# Shaping a nanobody against an annelid IRF protein

A glutamate sits on a strand of this target, between a proline-bearing loop and a nearby arginine. The target is an IRF tryptophan pentad repeat domain-containing protein from Annelida, possibly just one domain of it, and the binder is a 113-residue nanobody.

Target sequence: MLLRPWLELHLETGDVPGLEWVDRSRSMFRILWKHRSKGNWTSLHGAVFVEWAKNTGRYSDNMDSRPNYAHLKTRLRCAINKAPDIEEVESLTNMRAYEPFKVYKFLPKPG

Starting nanobody: QVQLQESGGGLVQAGGSLRLSCAASGNTVSDYSMGWYRQAPGKEREFVAAIYRAGIIDYADSVKGRFTISRDNAKNTVYLQMNSLKPEDTAVYYCASQTGLYWGQGTQVTVSS

Modelled complex:
Amino acid sequence: MLLRPWLELHLETGDVPGLEWVDRSRSMFRILWKHRSKGNWTSLHGAVFVEWAKNTGRYSDNMDSRPNYAHLKTRLRCAINKAPDIEEVESLTNMRAYEPFKVYKFLPKPG
Amino acid sequence: QVQLQESGGGLVQAGGSLRLSCAASGNTVSDYSMGWYRQAPGKEREFVAAIYRAGIIDYADSVKGRFTISRDNAKNTVYLQMNSLKPEDTAVYYCASQTGLYWGQGTQVTVSS
Repeated sequence: MLLRPWLELHLETGDVPGLEWVDRSRSMFRILWKHRSKGNWTSLHGAVFVEWAKNTGRYSDNMDSRPNYAHLKTRLRCAINKAPDIEEVESLTNMRAYEPFKVYKFLPKPG
Repeated sequence: QVQLQESGGGLVQAGGSLRLSCAASGNTVSDYSMGWYRQAPGKEREFVAAIYRAGIIDYADSVKGRFTISRDNAKNTVYLQMNSLKPEDTAVYYCASQTGLYWGQGTQVTVSS
């Protein structure tokens, strides 16, 4: 599934921890962006990165190894950065919050 | 704007129970993640429990099996049932919405030995 449809599906269903709408108009969303070294980190903080990796076929459920969350996070960041219809809202992003997060918006489609 | 108001804190003996409540306004608790955090004196705020929109629940390891998070959509309220309380559970407990986008003012829980 392509990135924007994938995001819209999971934002609508609410089934991925750390991926949520910010506003009532459903034009802005946030992604938890916590470093795994933080003392209050849990596997649910990495859920969005794992689920995106599963969607792209670049992740398998290997019970003997921990996911490389830094790598998975970088993959999602790069995918978003390449998307012409998704833009970070830096004024609302807060990497210094108790639960660090980035805010993004969907840009209007042509036509 | 989202407002969160905690209640139900107090003094309790070790081994006792308390139920915290978080009344929300400005959002619908069934539409967003809701959670509990705590901060003991001289320590960083730490995660306790969360309930996500699809009903996924997470707990800190230190409280698993003793604490239960739940929500009542009709009352727009989230609960934290705390059983088998220990002195190390003493803290100010904060309700959070949307994984810490909005915070309540906190309610004190003190567990005496």

All structures and binding outcomes here were computed, and none was measured. Numbering runs sequentially along each chain, without an antibody scheme.

The glutamate is the target's E20. The nanobody initially met it with CDR1 and CDR3, while CDR2 lay along the target's L11 to P17. Each step changed the working design, the best nanobody up to that point.

## Q98R

Q98R, in CDR3, was predicted to bind worse than the starting design. The glutamine had rested against the target's E20 and hydrogen-bonded to the backbone of W21. Arginine gave no reliable pose, perhaps because it is longer and brings positive charge near the target's R30.

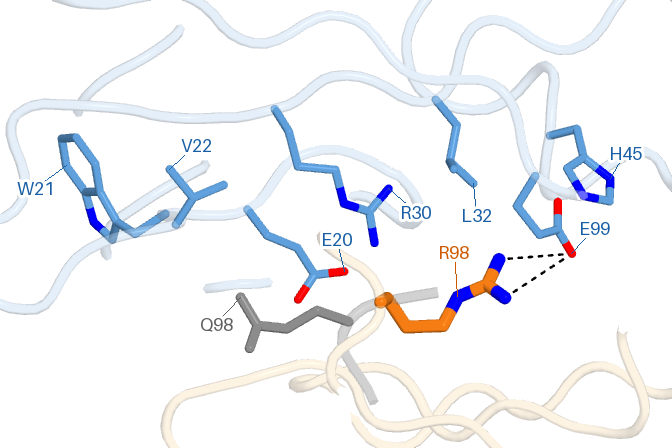
Q98R near target E20, W21 and R30, with the old side chain gray, the new one orange and target residues blue. Dashes in these pictures mark polar contacts in a single prediction; the text follows the consensus of the predictions, so the two can differ.

## T99Y

Next door, T99Y signaled a possible loss of predicted affinity. Threonine had touched the target's L32 and used its backbone to hydrogen-bond with R30. The variant could not be placed confidently; a rigid aromatic ring may not fit here.

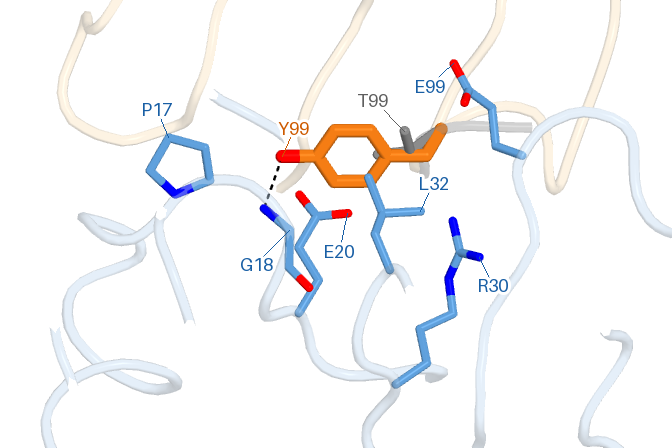
T99Y near target P17, R30 and L32.

## R53L and Q98R

With R53L and Q98R together, modelled binding dropped. In CDR2, R53 had hydrogen-bonded to the backbone of the target's L11 and E12, which a leucine side chain cannot do. The pose was uncertain, and since Q98R had already hurt alone, leucine's share is unknown.

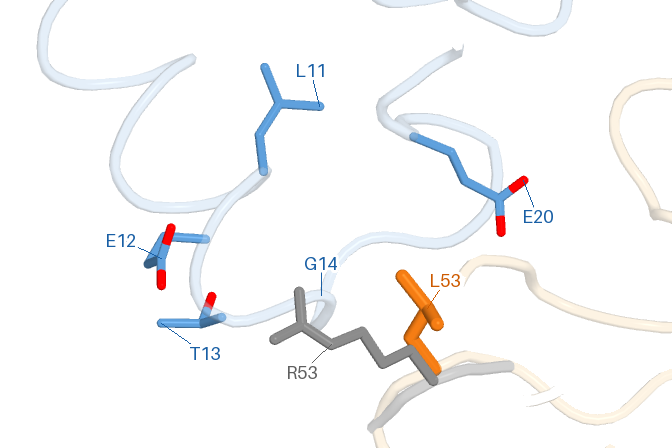
R53L overlaid on the earlier pose, near target L11, E12 and G14.

## S33H and R53K

The pair S33H and R53K underperformed the working design in the prediction. S33, in CDR1, had held the target's E20 through both its hydroxyl and its backbone. Histidine is bulkier, while lysine keeps arginine's charge but lacks its broad hydrogen-bonding head. No dependable pose emerged, and either change could be responsible.

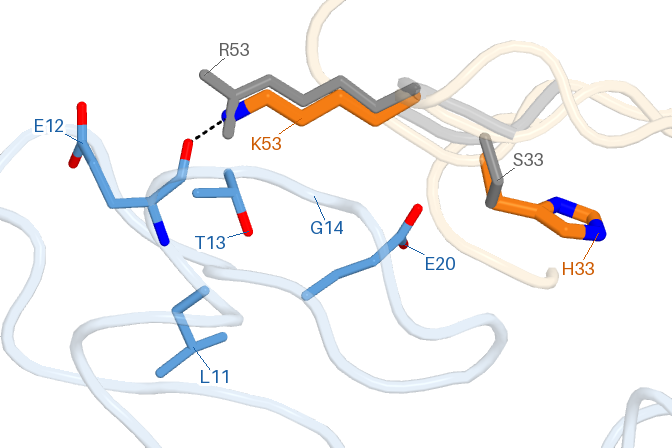
S33H and R53K near target L11, E12 and E20.

## S33E

Carrying S33E, the nanobody was expected to bind more weakly. Its placement was unresolved, but swapping a hydrogen-bond donor for an acid beside the target's E20 would plausibly cause repulsion as well as crowding.

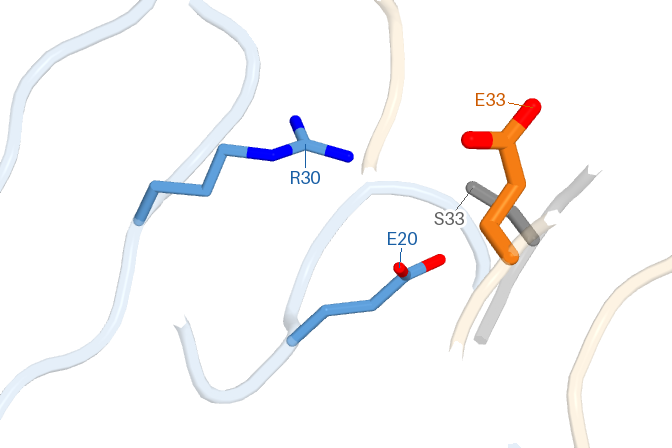
S33E near target E20 and R30.

## Y52L and Q98Y

Y52L with Q98Y came out worse in the calculations. Y52, in CDR2, had leaned on the target's P17 and L44. Leucine trimmed that side chain, while tyrosine replaced the amide that bonded to the target's W21. The model settled on no clear arrangement, and the effects cannot be separated.

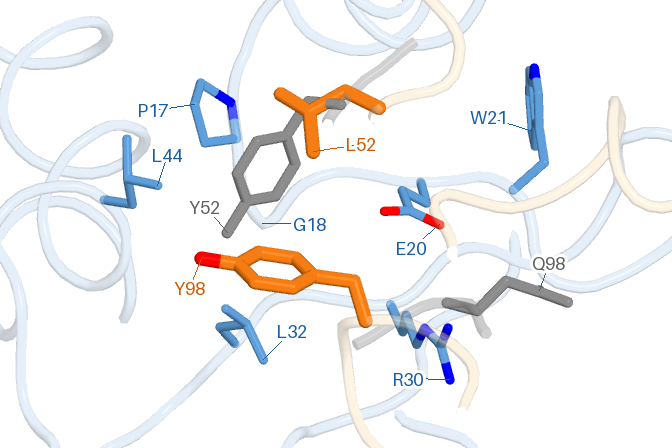
Y52L and Q98Y near target P17, W21 and L44.

## Y52Q

Y52Q brought a large predicted gain in affinity. Glutamine kept the contact with the target's P17 but gave up L44, which the nanobody's framework F47 now reached. The binder's I56 left P17, and its D58 lost a hydrogen bond to the target's T42. A slimmer side chain may have let the surfaces settle better, though these contacts hardly explain so large a gain. Y52Q entered the working design.

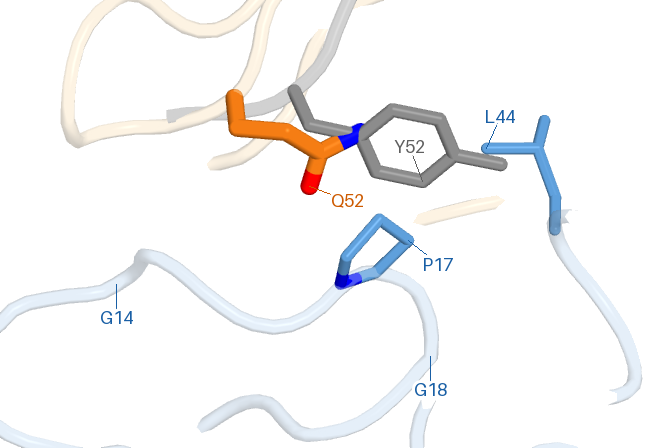
Y52Q near target P17 and L44.

## A54I and D58L

Under A54I and D58L, both in CDR2, computed binding fell sharply. A54 had lain against the target's D15 and shared a backbone hydrogen bond with G14, while D58 touched L44. No trustworthy pose remained. Isoleucine could have crowded the close backbone approach, but it was not tested alone.

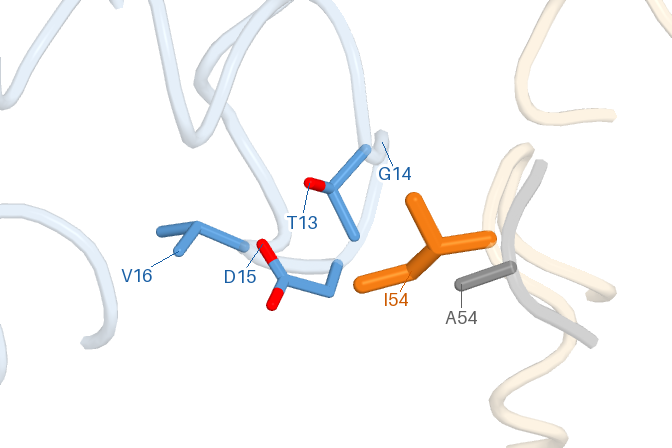
A54I overlaid on the earlier pose, near target T13, G14 and D15.

## Q98S

Q98S fell far short of the working design in predicted binding. The complex was poorly defined. Serine is polar but probably too short to span the target's E20 and reach W21. With both a longer and a shorter residue faring worse, glutamine's reach appeared to matter.

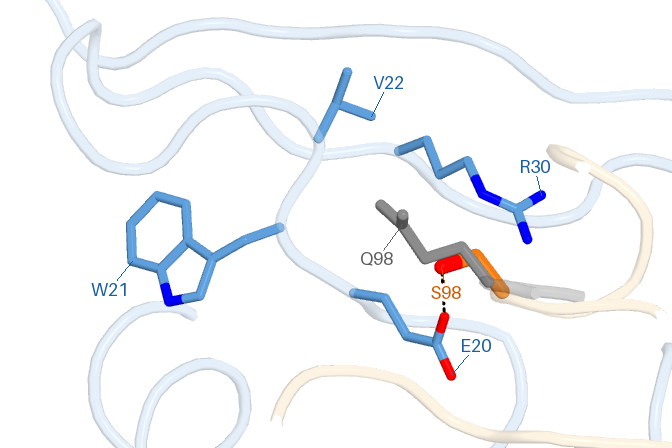
Q98S near target E20, W21 and R30.

## A54L and I56N

With A54L and I56N, the modelled interaction was much weaker. Both original CDR2 residues had touched the target's D15. The changes added bulk at one position and polarity at the other, and left no convincing pose to show which mattered.

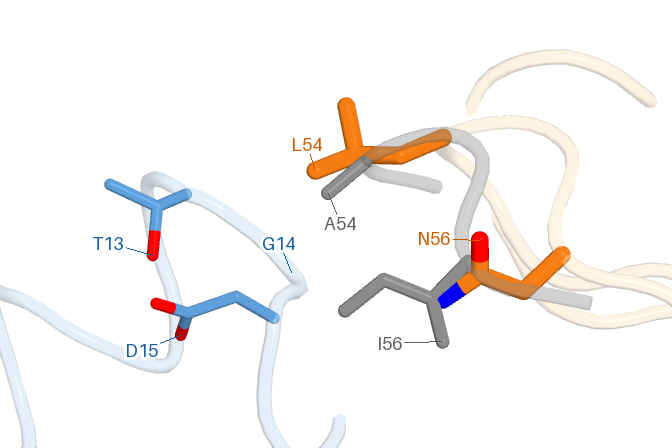
A54L and I56N near target G14 and D15.

## I56N

I56N alone was predicted to bind far better. Like isoleucine, asparagine lay against the target's D15, but it also hydrogen-bonded to that residue's backbone. The nanobody's R53 gained a backbone hydrogen bond with the target's G14. An amide seemed to suit this polar loop, and the result pointed to A54L as the problem in the previous step. I56N was carried forward.

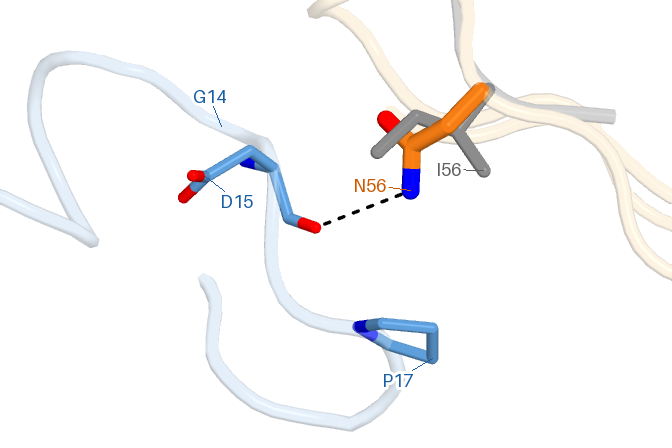
I56N near target G14, D15 and P17.

## D58N

D58N showed a possible affinity loss in the model. Aspartate had sat against the target's L44, whereas asparagine only grazed L44 and P17. The nanobody's R53 also came close to the target's like-charged R26. Either shift might have contributed.

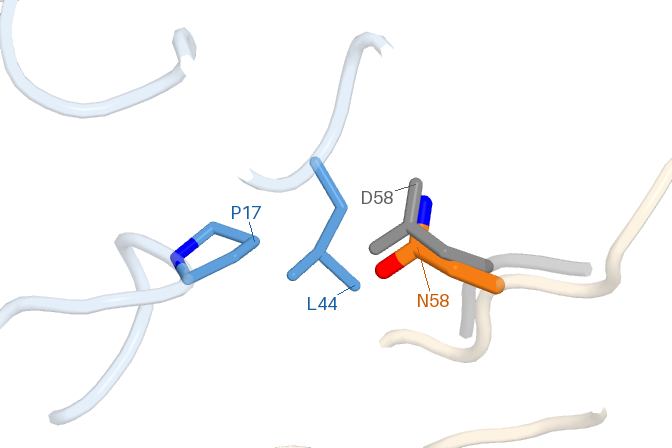
D58N near target P17 and L44.

## D58N and T99L

When D58N was paired with T99L, predicted binding rose. Leucine gave up threonine's backbone hydrogen bond to the target's R30 but bridged P17 and L32, a nonpolar patch suited to its flexible hydrocarbon side chain. N58 now rested on the target's L44. The nanobody's Y32 and Q98 gained hydrogen bonds to the backbone of the target's R24 and V22, respectively, while its L101 left the target's F101.

Since D58N alone had hurt, T99L probably drove the gain, although the two may cooperate. Both joined the working design.

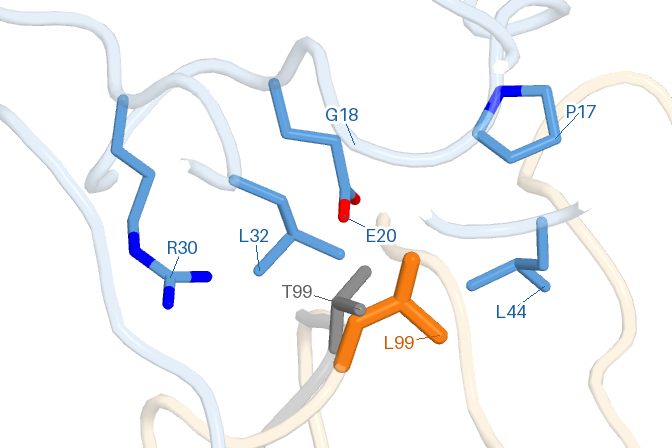
T99L near target P17, R30 and L32.

## S33H

On its own, S33H badly underperformed the working design in the calculations. Serine's hydrogen bonds to the target's E20 gave way to an uncertain pose. Histidine can donate hydrogen bonds too, so its size or geometry was the likelier obstacle.

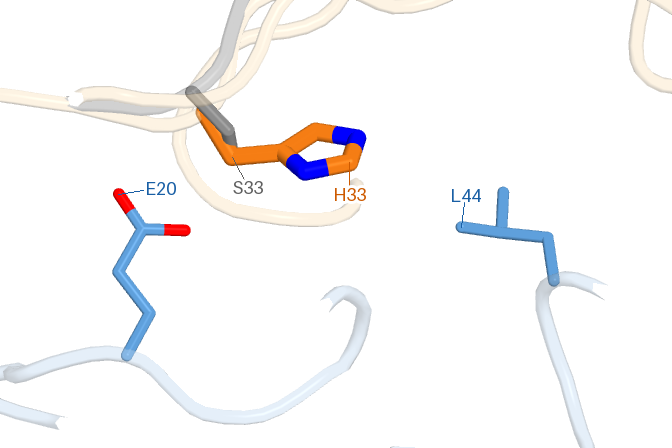
S33H near target E20 and L44.

## L101E

Carrying L101E in CDR3, the nanobody had a much weaker predicted interaction. Leucine had rested against the target's R30, and glutamate formed a salt bridge with it. The binder's L99 also gained contact with the target's G18. However, the binder's Q98 lost its hydrogen bonds to the target's W21 and V22, and its Y32 lost the bond to R24. The new ion pair apparently could not pay for that disruption.

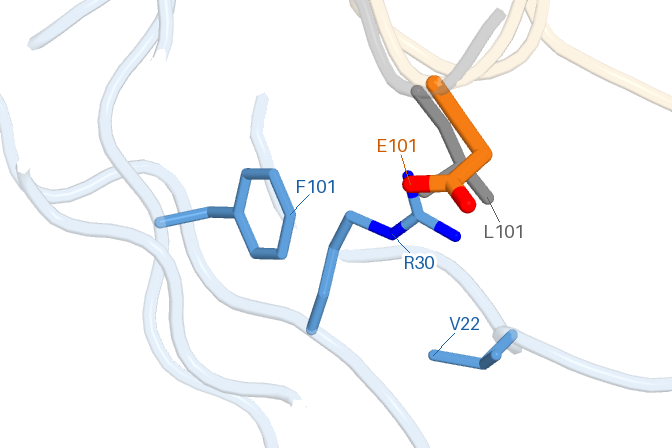
L101E near target V22, R30 and F101.

## R53S and G100R

R53S with G100R scored far worse for predicted binding, and no firm pose was found. Serine probably could not reach the target's L11 and E12 backbone as R53 had. In CDR3, G100 had only brushed the target's R30, and arginine there risked crowding and repulsion. Neither change was isolated.

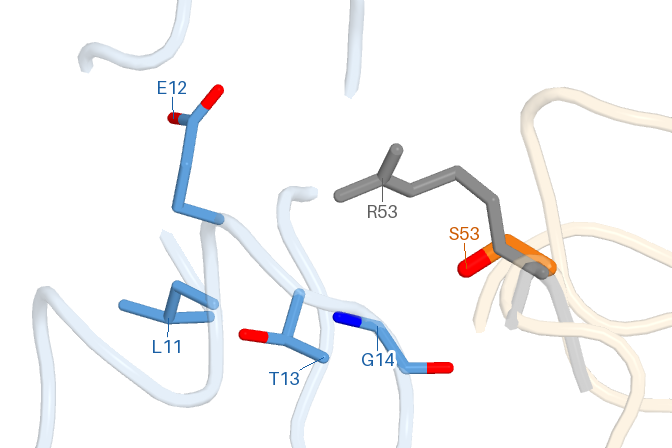
R53S overlaid on the earlier pose, near target L11, E12 and G14.

## S33Y

S33Y pointed to a large loss of computed affinity. Tyrosine retains a hydroxyl but holds it much farther out than the serine that bonded to the target's E20. The docking was unclear. Like glutamate and histidine, it may simply have been too big.

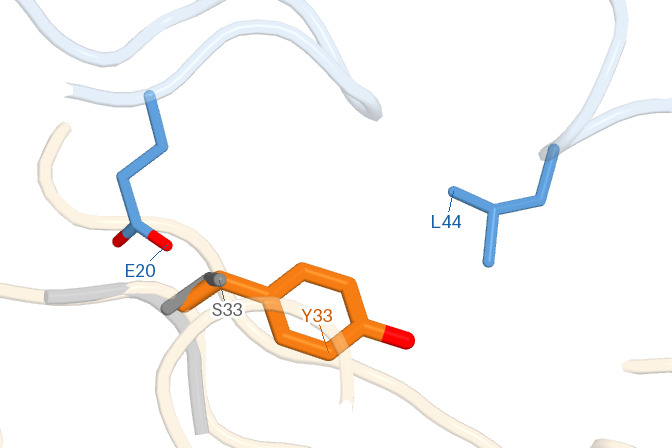
S33Y near target E20 and L44.

## T28E and Y32F

With T28E and Y32F in CDR1, modelled binding held about steady. Position 28 made no lasting target contact before or after. Phenylalanine lost tyrosine's hydrogen bond to the target's R24 backbone but lay against both D23 and R24, suggesting that the ring mattered more than the hydroxyl. Neither change was kept.

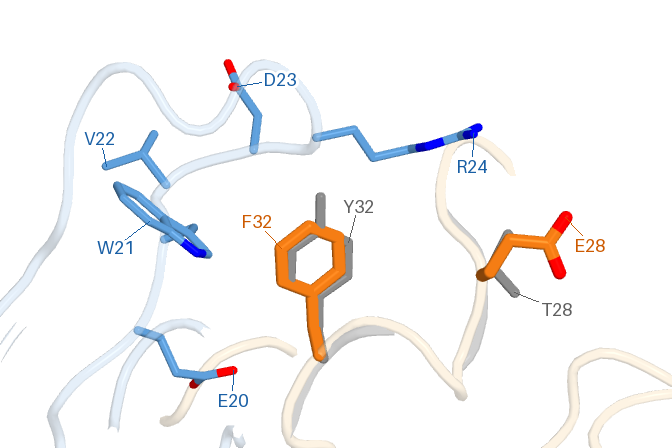
T28E and Y32F near target D23 and R24.

## Y32A and N58L

Y32A with N58L trailed the working design in predicted binding. Alanine gave up the target's D23 and R24 and scarcely reached E20, while L58 touched P17 instead of L44. The nanobody's Q98 also lost its hydrogen bond to the target's V22. Removing the ring may have cost support, but N58L could share the blame.

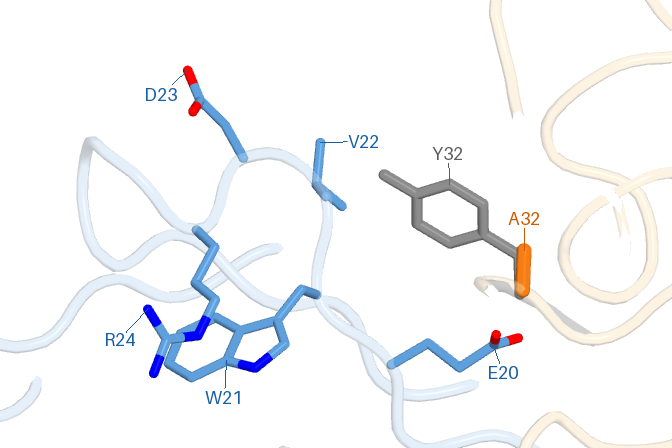
Y32A near target E20, D23 and R24.

## The final design

The best design carried Y52Q, I56N, D58N and T99L. It had a confidently modelled interface and was predicted to bind far better than the start.

Final nanobody: QVQLQESGGGLVQAGGSLRLSCAASGNTVSDYSMGWYRQAPGKEREFVAAIQRAGNINYADSVKGRFTISRDNAKNTVYLQMNSLKPEDTAVYYCASQLGLYWGQGTQVTVSS

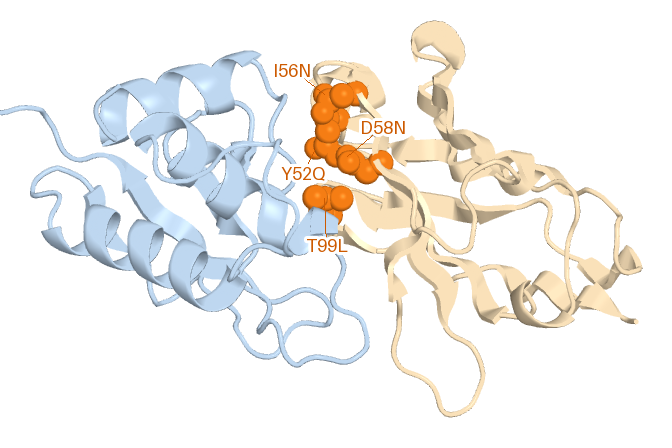
The final complex, with the target pale blue, the nanobody pale orange and the changed side chains as orange spheres.

## What this target wants

The predictions favor polar side chains sized to reach the target's strand and loop. On the nanobody, that means a small S33 at the target's E20 and Q98 along its W21 and V22 backbone. In CDR2, they favor Q52 over tyrosine at the target's P17, a compact A54 beside G14, and N56 at D15. R53 bonded to the target's L11 and E12 backbone, although its replacements were only tested alongside other changes.

For nonpolar contact, the models favor L99 between the target's P17 and L32, L101 against R30, and probably an aromatic residue at binder position 32. N58 was accepted only together with L99. The untested framework residues Y37, R45, F47 and W103 covered the target's Y98, E99 and L44.

The predictions argue against bulk at binder positions 33 and 54, tyrosine at 99, and replacing Q98. They also disfavor glutamate at 101, where a salt bridge came at the expense of hydrogen bonds to the target's backbone.